# An antibody Fv against a DUF2249 domain

The starting design is an antibody Fv that sits across a helix and neighboring loops and strands of a DUF2249 domain-containing protein from Hyphomicrobiales.

Target: MTPIAAETERVIDIKDIDPRHRHMIIQQLVAHLAPGASLQLVVDHDPKPLRFQLEAKHGAHCQWTYLEQGPDIWRVRLQL

Starting design: VH: EVQLQQSGAELVKPGASVKLSCTASGFTIPYALMHWVKQRPEKGLEWIGRILEVVGNIKYDPKFQDKATITADTSSNTAYLQLSSLTSEDTAVYYCAGLDWDGSDYWGQGTTLTVSS VL: DIQMTQSPASLSASVGETVTITCRASGNIGNDLAWYQQKQGKSPQLLVYNAKNLADGVPSRFSGSGSGTQYSLKINSLQPEDFGSYYCQHENFKSSTFGGGTKLEIK

Structure prediction before any mutation:
């Protein structure tokens, strides 16, 4: 039974993911987001190629929000 | 170490075509934004276009839409720029540049193209 | 389509001076702006991305600022190695455009 309560937002630090699997793991996490749910990515540089990848795949349905913009920590929120 | 290695200088005749290459090491081209940039002697940088191969997204500056074809080959980790119907206006240095998934920005050494009869 | 107007086209300055280079966009670019340095005979190198963030290894005498349609690169206490050409670049999902460039020469 799916919970009706507010969904807990996942926070993923990309450095915790093996570099060889980062693209696939992030794509799977985004593909399995429930409507209206969000996740945060923590990285050390602006993940612009990922932003463009999601824009090409999802268009305006994928909302991309910068929560932190460096210099050492970048944080983005993704919401479908 | 990340490196973008471009193909060597080309001397070609007007009307011919040429295909320039840019091979990456230390990152995977399909997930990077791979750019091509033209610089004529004593001129500024001109953006030609970009490929994001993982999603098949290719963008061109309108000035190059009928001149340039950008492709990439995953198996060789190489991006390509093909230029057609060459004229003296195409004489320039051509750079490839890659914006890696981690936000890092890398440039190749440039390839000099000379179009001369 | 976004047009980038960079000024000045050339600038003469002495070591130790502070200089400012500007770029104006024809529309709001949401801080999708970078600054590059190109020394003669070399490939461009990233100085600033996202309008204000210094790239790794760039000295703190460089700073980027601006928002909306107006952006600046400031070089404090100019050093001999800072002479060369500078370019702003706008890039979003749809397109990319370089400014016309600024040649910074020693006086």

Numbering is sequential along each chain. Both antibody chains surround target F52, heavy-chain CDR3 reaches target H23 and H45, and light-chain CDR2 lies against target Q69 and W74. Every structure is modeled, and every binding outcome is a prediction drawn from it, not a measurement.

## Around target F52 and K48

Round 1 tries heavy-chain R50K, replacing an arginine that rests on target F52. The change is expected to weaken binding greatly. No reliable pose emerges; perhaps lysine cannot cover the ring as the flat guanidinium group does.

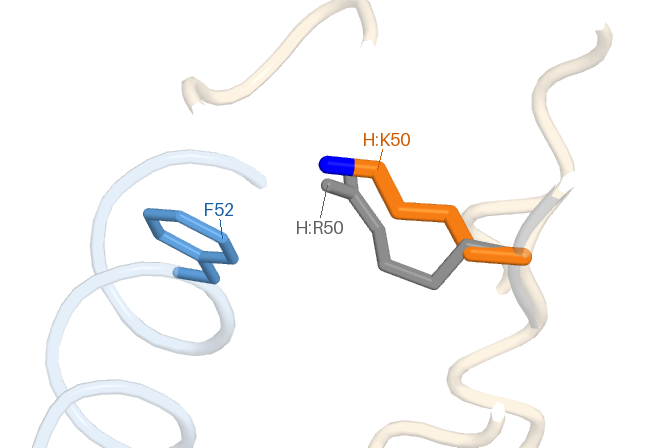
Heavy-chain R50K overlaid on the earlier pose, with the old side chain gray, the new one orange and target F52 blue. These views use one predicted model apiece and draw its polar contacts as dashes; some don't hold up in repeat predictions, and the text doesn't count them.

Round 2 tries light-chain E91W. The glutamate touches target F52 and holds target K48 through a salt bridge and a backbone hydrogen bond. If this change is made, binding is likely to be far poorer. The complex cannot be placed with confidence, plausibly because tryptophan removes the charge and crowds the site.

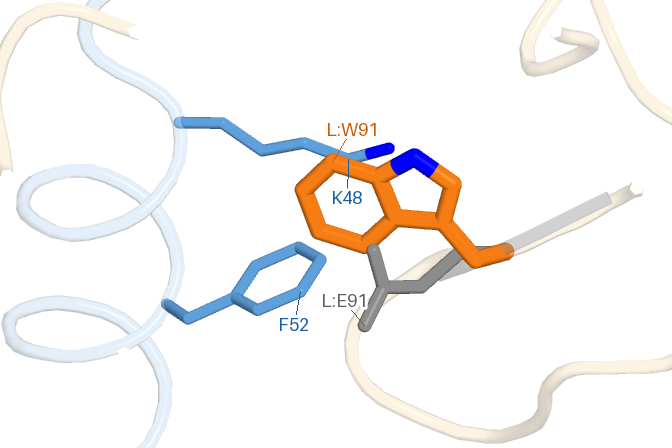
Light-chain E91W overlaid on the earlier pose, beside target K48 and F52.

Round 3 combines heavy-chain R50I and L52T with light-chain F93L. All three original residues touch target F52; the leucine also meets target Q53, and the phenylalanine target E55 and A56. Built into the working design, the changes are predicted to loosen binding sharply. No dependable pose results, possibly because smaller side chains leave target F52 uncovered. The starting design stays.

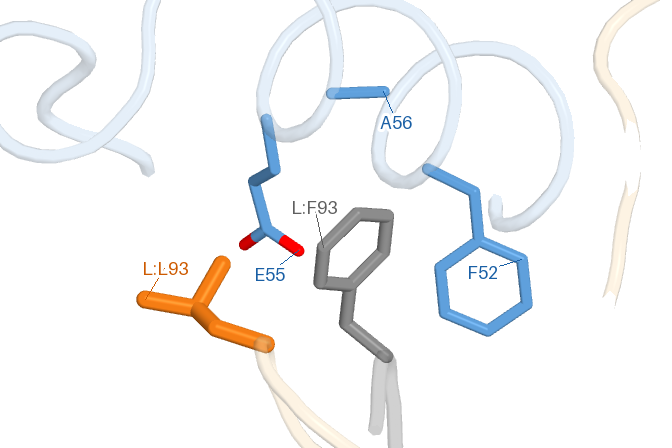
Light-chain F93L beside target F52, E55 and A56.

## Heavy-chain CDR3 and the central helix

Round 4 tries heavy-chain D102G, where the aspartate makes a backbone hydrogen bond to target H45. In the model, this makes the antibody stickier toward the target. The glycine only grazes target P19 and H45, light-chain E91 gains packing against target K48, and light-chain D56 loses its hydrogen bond to target H45. A more flexible loop may let the Fv settle differently. The change enters the working design.

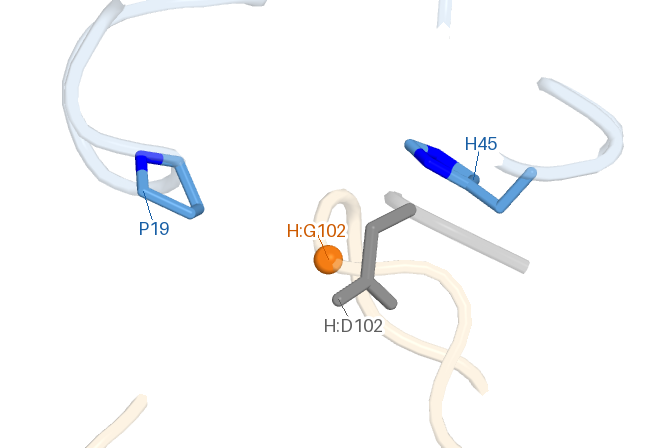
Heavy-chain D102G near target P19 and H45.

Round 5 combines heavy-chain L33I and W101D with light-chain E91D. The leucine touches target K48, P49 and F52, the tryptophan target R22, H23, I26 and L50, and the glutamate target K48 and F52. Predicted binding after these changes: improved.

The isoleucine keeps the same partners. Heavy-chain D101 forms a salt bridge with target R22 and a backbone hydrogen bond to target H45, and heavy-chain V54 now reaches target H23. Light-chain D91 keeps both polar links to target K48 but leaves target F52. Polar pairing may suit the arginine- and histidine-rich patch better than a large ring, though no single change can take the credit. All three are carried forward.

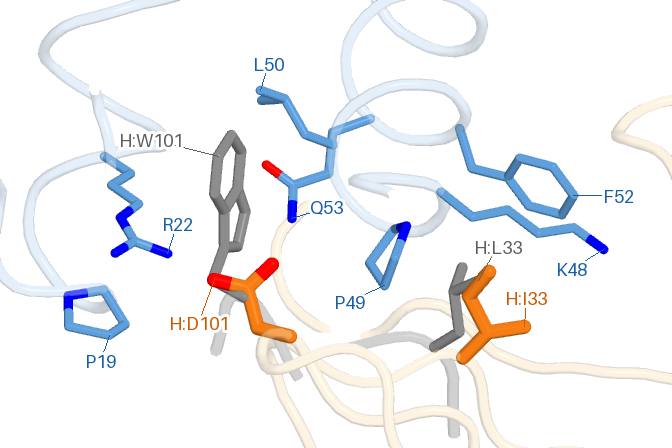
Heavy-chain W101D and L33I among target R22, K48, P49, L50 and F52.

## The helix face and its flanks

Round 6 pairs heavy-chain V55F with light-chain N92V. The original valine lies against target Q53, A56 and K57, while the asparagine hardly reaches target F52. The pair is expected to weaken binding greatly. There is no trustworthy pose to inspect, but phenylalanine may be too bulky so close to the helix.

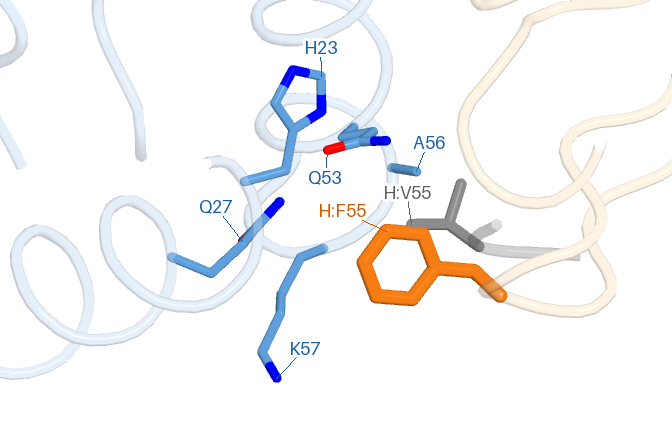
Heavy-chain V55F near target Q53, A56 and K57.

Round 7 makes heavy-chain Y31R, D101E and G103D. The tyrosine rests on target R20, the aspartate engages target R22 and H45, and the glycine skims target H45 and D46. With these changes, binding is likely to be poorer. Heavy-chain E101 keeps the backbone bond but trades the salt bridge for a hydrogen bond to target H23, and the other new residues make only glancing contact. Lost aromatic packing or altered charge pairing could be responsible.

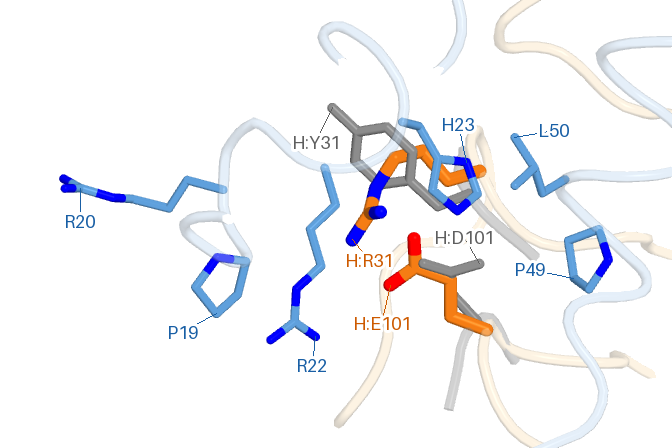
Heavy-chain D101E and Y31R near target R20, R22 and H23.

Round 8 combines heavy-chain L52N and G103K with light-chain D32F. The leucine contacts target F52 and Q53, the glycine brushes target H45 and D46, and the aspartate forms a salt bridge with target R51. Added to the working design, the set is predicted to loosen binding severely. The pose is unresolved, and losing both a nonpolar contact and a charge pair is a plausible cause.

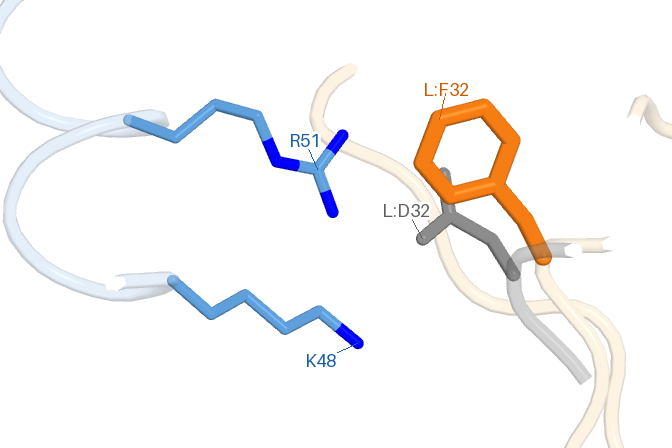
Light-chain D32F overlaid on the earlier pose, beside target K48 and R51.

Round 9 tries light-chain G30N at a position with no consistent target contact. As modeled, the antibody is about as sticky as before. The asparagine finds no lasting partner either, which probably explains the tolerance. The change is not kept.

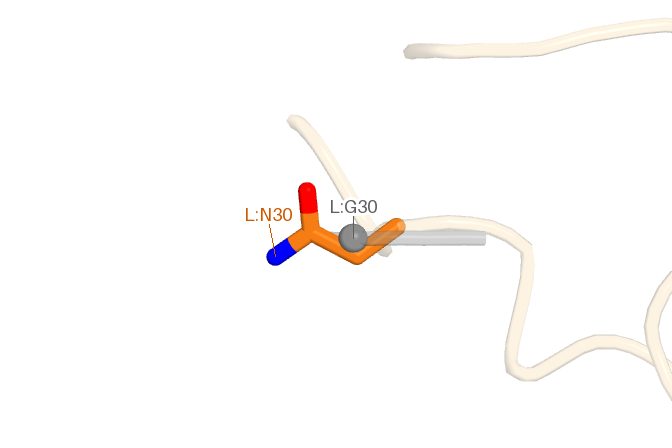
Light-chain G30N, with no target residue near enough to draw.

Round 10 pairs heavy-chain I33A with light-chain D91E. The isoleucine covers target K48, P49 and F52, and the aspartate pairs with target K48. Predicted binding afterward: much reduced.

The alanine scarcely reaches target P49. The glutamate touches target F52 and keeps the backbone bond to target K48, but lacks the salt bridge. Target Q53 gains a backbone hydrogen bond with heavy-chain Y31 and loses contact with heavy-chain L52. Since glutamate forms that bridge in earlier designs, the space left by alanine may be disturbing the site, although the two changes are not separated.

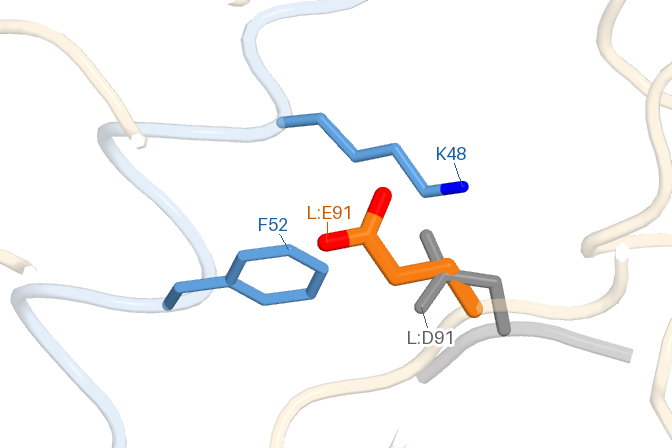
Light-chain D91E beside target K48 and F52.

## The target W74 patch and the heavy-chain loops

Round 11, still building on the round 5 design, pairs heavy-chain E53S with light-chain N53L. The glutamate has no regular target partner; the asparagine touches target W74 and hydrogen-bonds to the backbone of target Q69. The pair is expected to leave binding about as it is. The serine stays free of the target, the leucine lies on target P71 and W74, and light-chain N31 gains a hydrogen bond to target Q69. These gains may offset the lost bond. Neither change is retained.

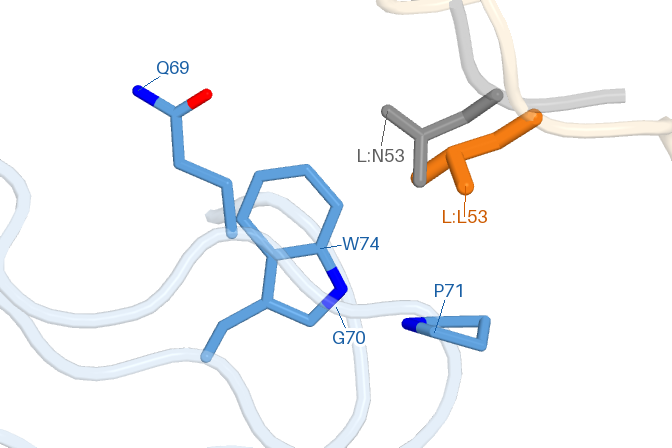
Light-chain N53L beside target Q69, P71 and W74.

Round 12 combines heavy-chain G102T and G103S with light-chain N50H. Both glycines graze target H45, the second also target D46, while the asparagine hydrogen-bonds to target Q69 and touches target W74. If these changes are made, binding is likely to be comparable.

The threonine remains peripheral, while the serine meets target H45 and bonds to the backbone of target D46. The histidine keeps the asparagine's contacts and adds target Y66. Light-chain Y49 gains contact with target D46, and heavy-chain V54 leaves target H23. The contacts do not explain the lack of benefit, and the working design stands.

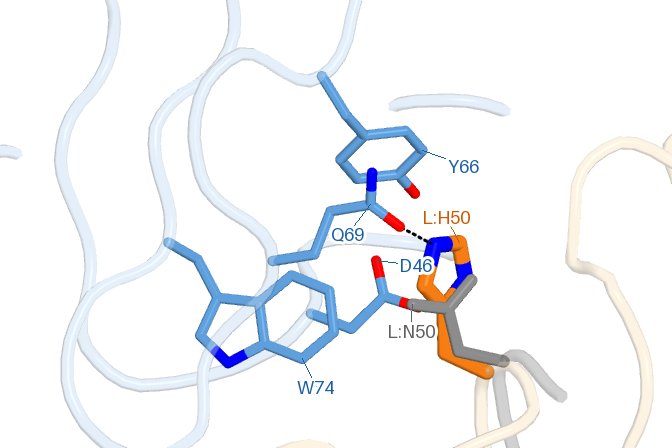
Light-chain N50H among target D46, Y66, Q69 and W74.

Round 13 combines heavy-chain G103A with light-chain N50R and F93L. The glycine skims target H45 and D46, the asparagine engages target Q69 and W74, and the phenylalanine covers target F52, E55 and A56. In the working design, these changes are predicted to loosen binding greatly. No convincing pose forms. The recurrence of light-chain F93L from round 3 suggests that the ring matters, but neither round isolates it.

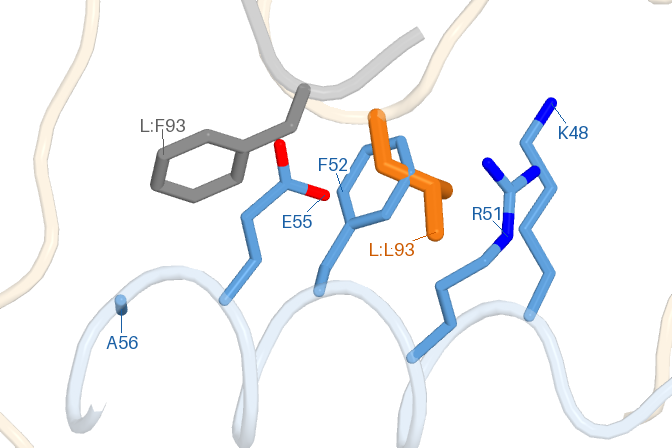
Light-chain F93L overlaid on the earlier pose, near target F52, E55 and A56.

Round 14 makes heavy-chain I33V, V54I and D101S. The original isoleucine touches target K48, P49 and F52, the valine target H23 and Q53, and the aspartate target R22 and H45. In the model, the antibody becomes less sticky. Heavy-chain V33 loses target K48, heavy-chain I54 loses target H23, and heavy-chain S101 keeps only the backbone bond to target H45. Thinner packing and the missing charge may both contribute.

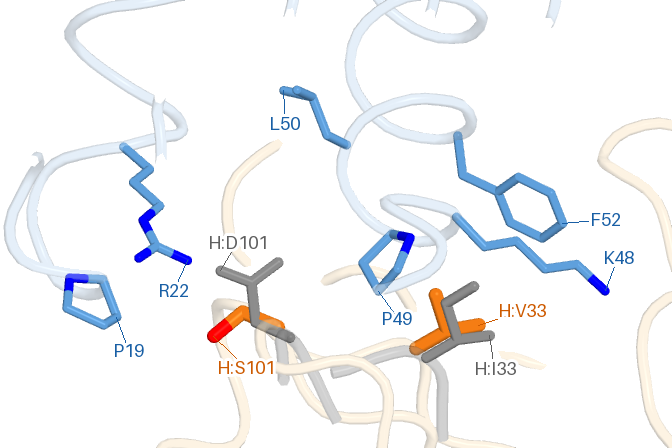
Heavy-chain D101S and I33V near target R22, K48, P49 and F52.

Round 15 pairs heavy-chain P30L with light-chain N53L. The proline has no persistent target contact, and the asparagine engages target W74 and the backbone of target Q69. Predicted binding after the pair: improved.

As in round 11, light-chain L53 rests on target P71 and W74, and light-chain N31 bonds to target Q69. Heavy-chain L30 finds no steady partner, and heavy-chain V54 leaves target H23. The contacts do not explain the difference from round 11, though an indirect effect on heavy-chain loop shape is possible. Both changes are kept.

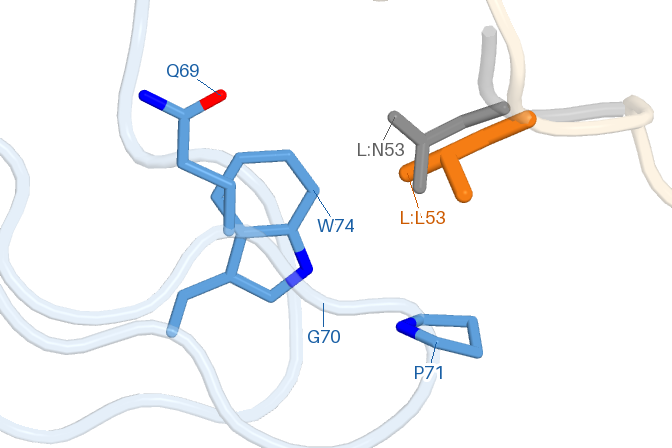
Light-chain N53L against target Q69, G70, P71 and W74.

## The whole interface

The round 15 design is the best overall, with a confidently modeled interface and far better predicted binding than the start. It carries heavy-chain P30L, L33I, W101D and D102G, plus light-chain N53L and E91D.

Final design: VH: EVQLQQSGAELVKPGASVKLSCTASGFTILYAIMHWVKQRPEKGLEWIGRILEVVGNIKYDPKFQDKATITADTSSNTAYLQLSSLTSEDTAVYYCAGLDDGGSDYWGQGTTLTVSS VL: DIQMTQSPASLSASVGETVTITCRASGNIGNDLAWYQQKQGKSPQLLVYNAKLLADGVPSRFSGSGSGTQYSLKINSLQPEDFGSYYCQHDNFKSSTFGGGTKLEIK

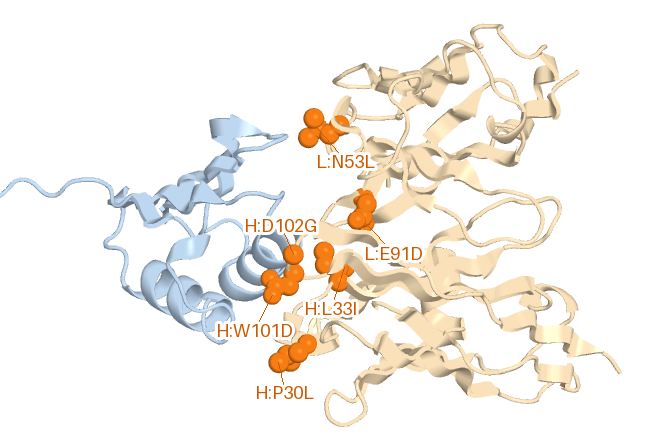
The final complex, with the target pale blue, the antibody pale orange and side chains that differ from the start as orange spheres.

The predictions favor a snug enclosure of target P49 and F52, built from aliphatic heavy-chain I33, L52 and L99, the arginine at heavy-chain 50 and aromatic light-chain F93. Beside it, they favor carboxylates at light-chain 91 and 32 to pair with target K48 and R51.

On one flank, they favor aspartate at heavy-chain 101, followed by a small neutral residue. That aspartate's backbone bonds to target H45, while its other partner shifts from target R22 to H23 in the final model. On the opposite flank, target Q69 and W74 accept asparagine or histidine at light-chain 50, with leucine at light-chain 53 covering target P71.

The clearest things to avoid are lysine at heavy-chain 50 and tryptophan at light-chain 91, each tested alone. Less certainly, the combined changes argue against shrinking heavy-chain I33 or light-chain F93, making heavy-chain L52 polar, enlarging heavy-chain V55 or removing the charge of light-chain D32.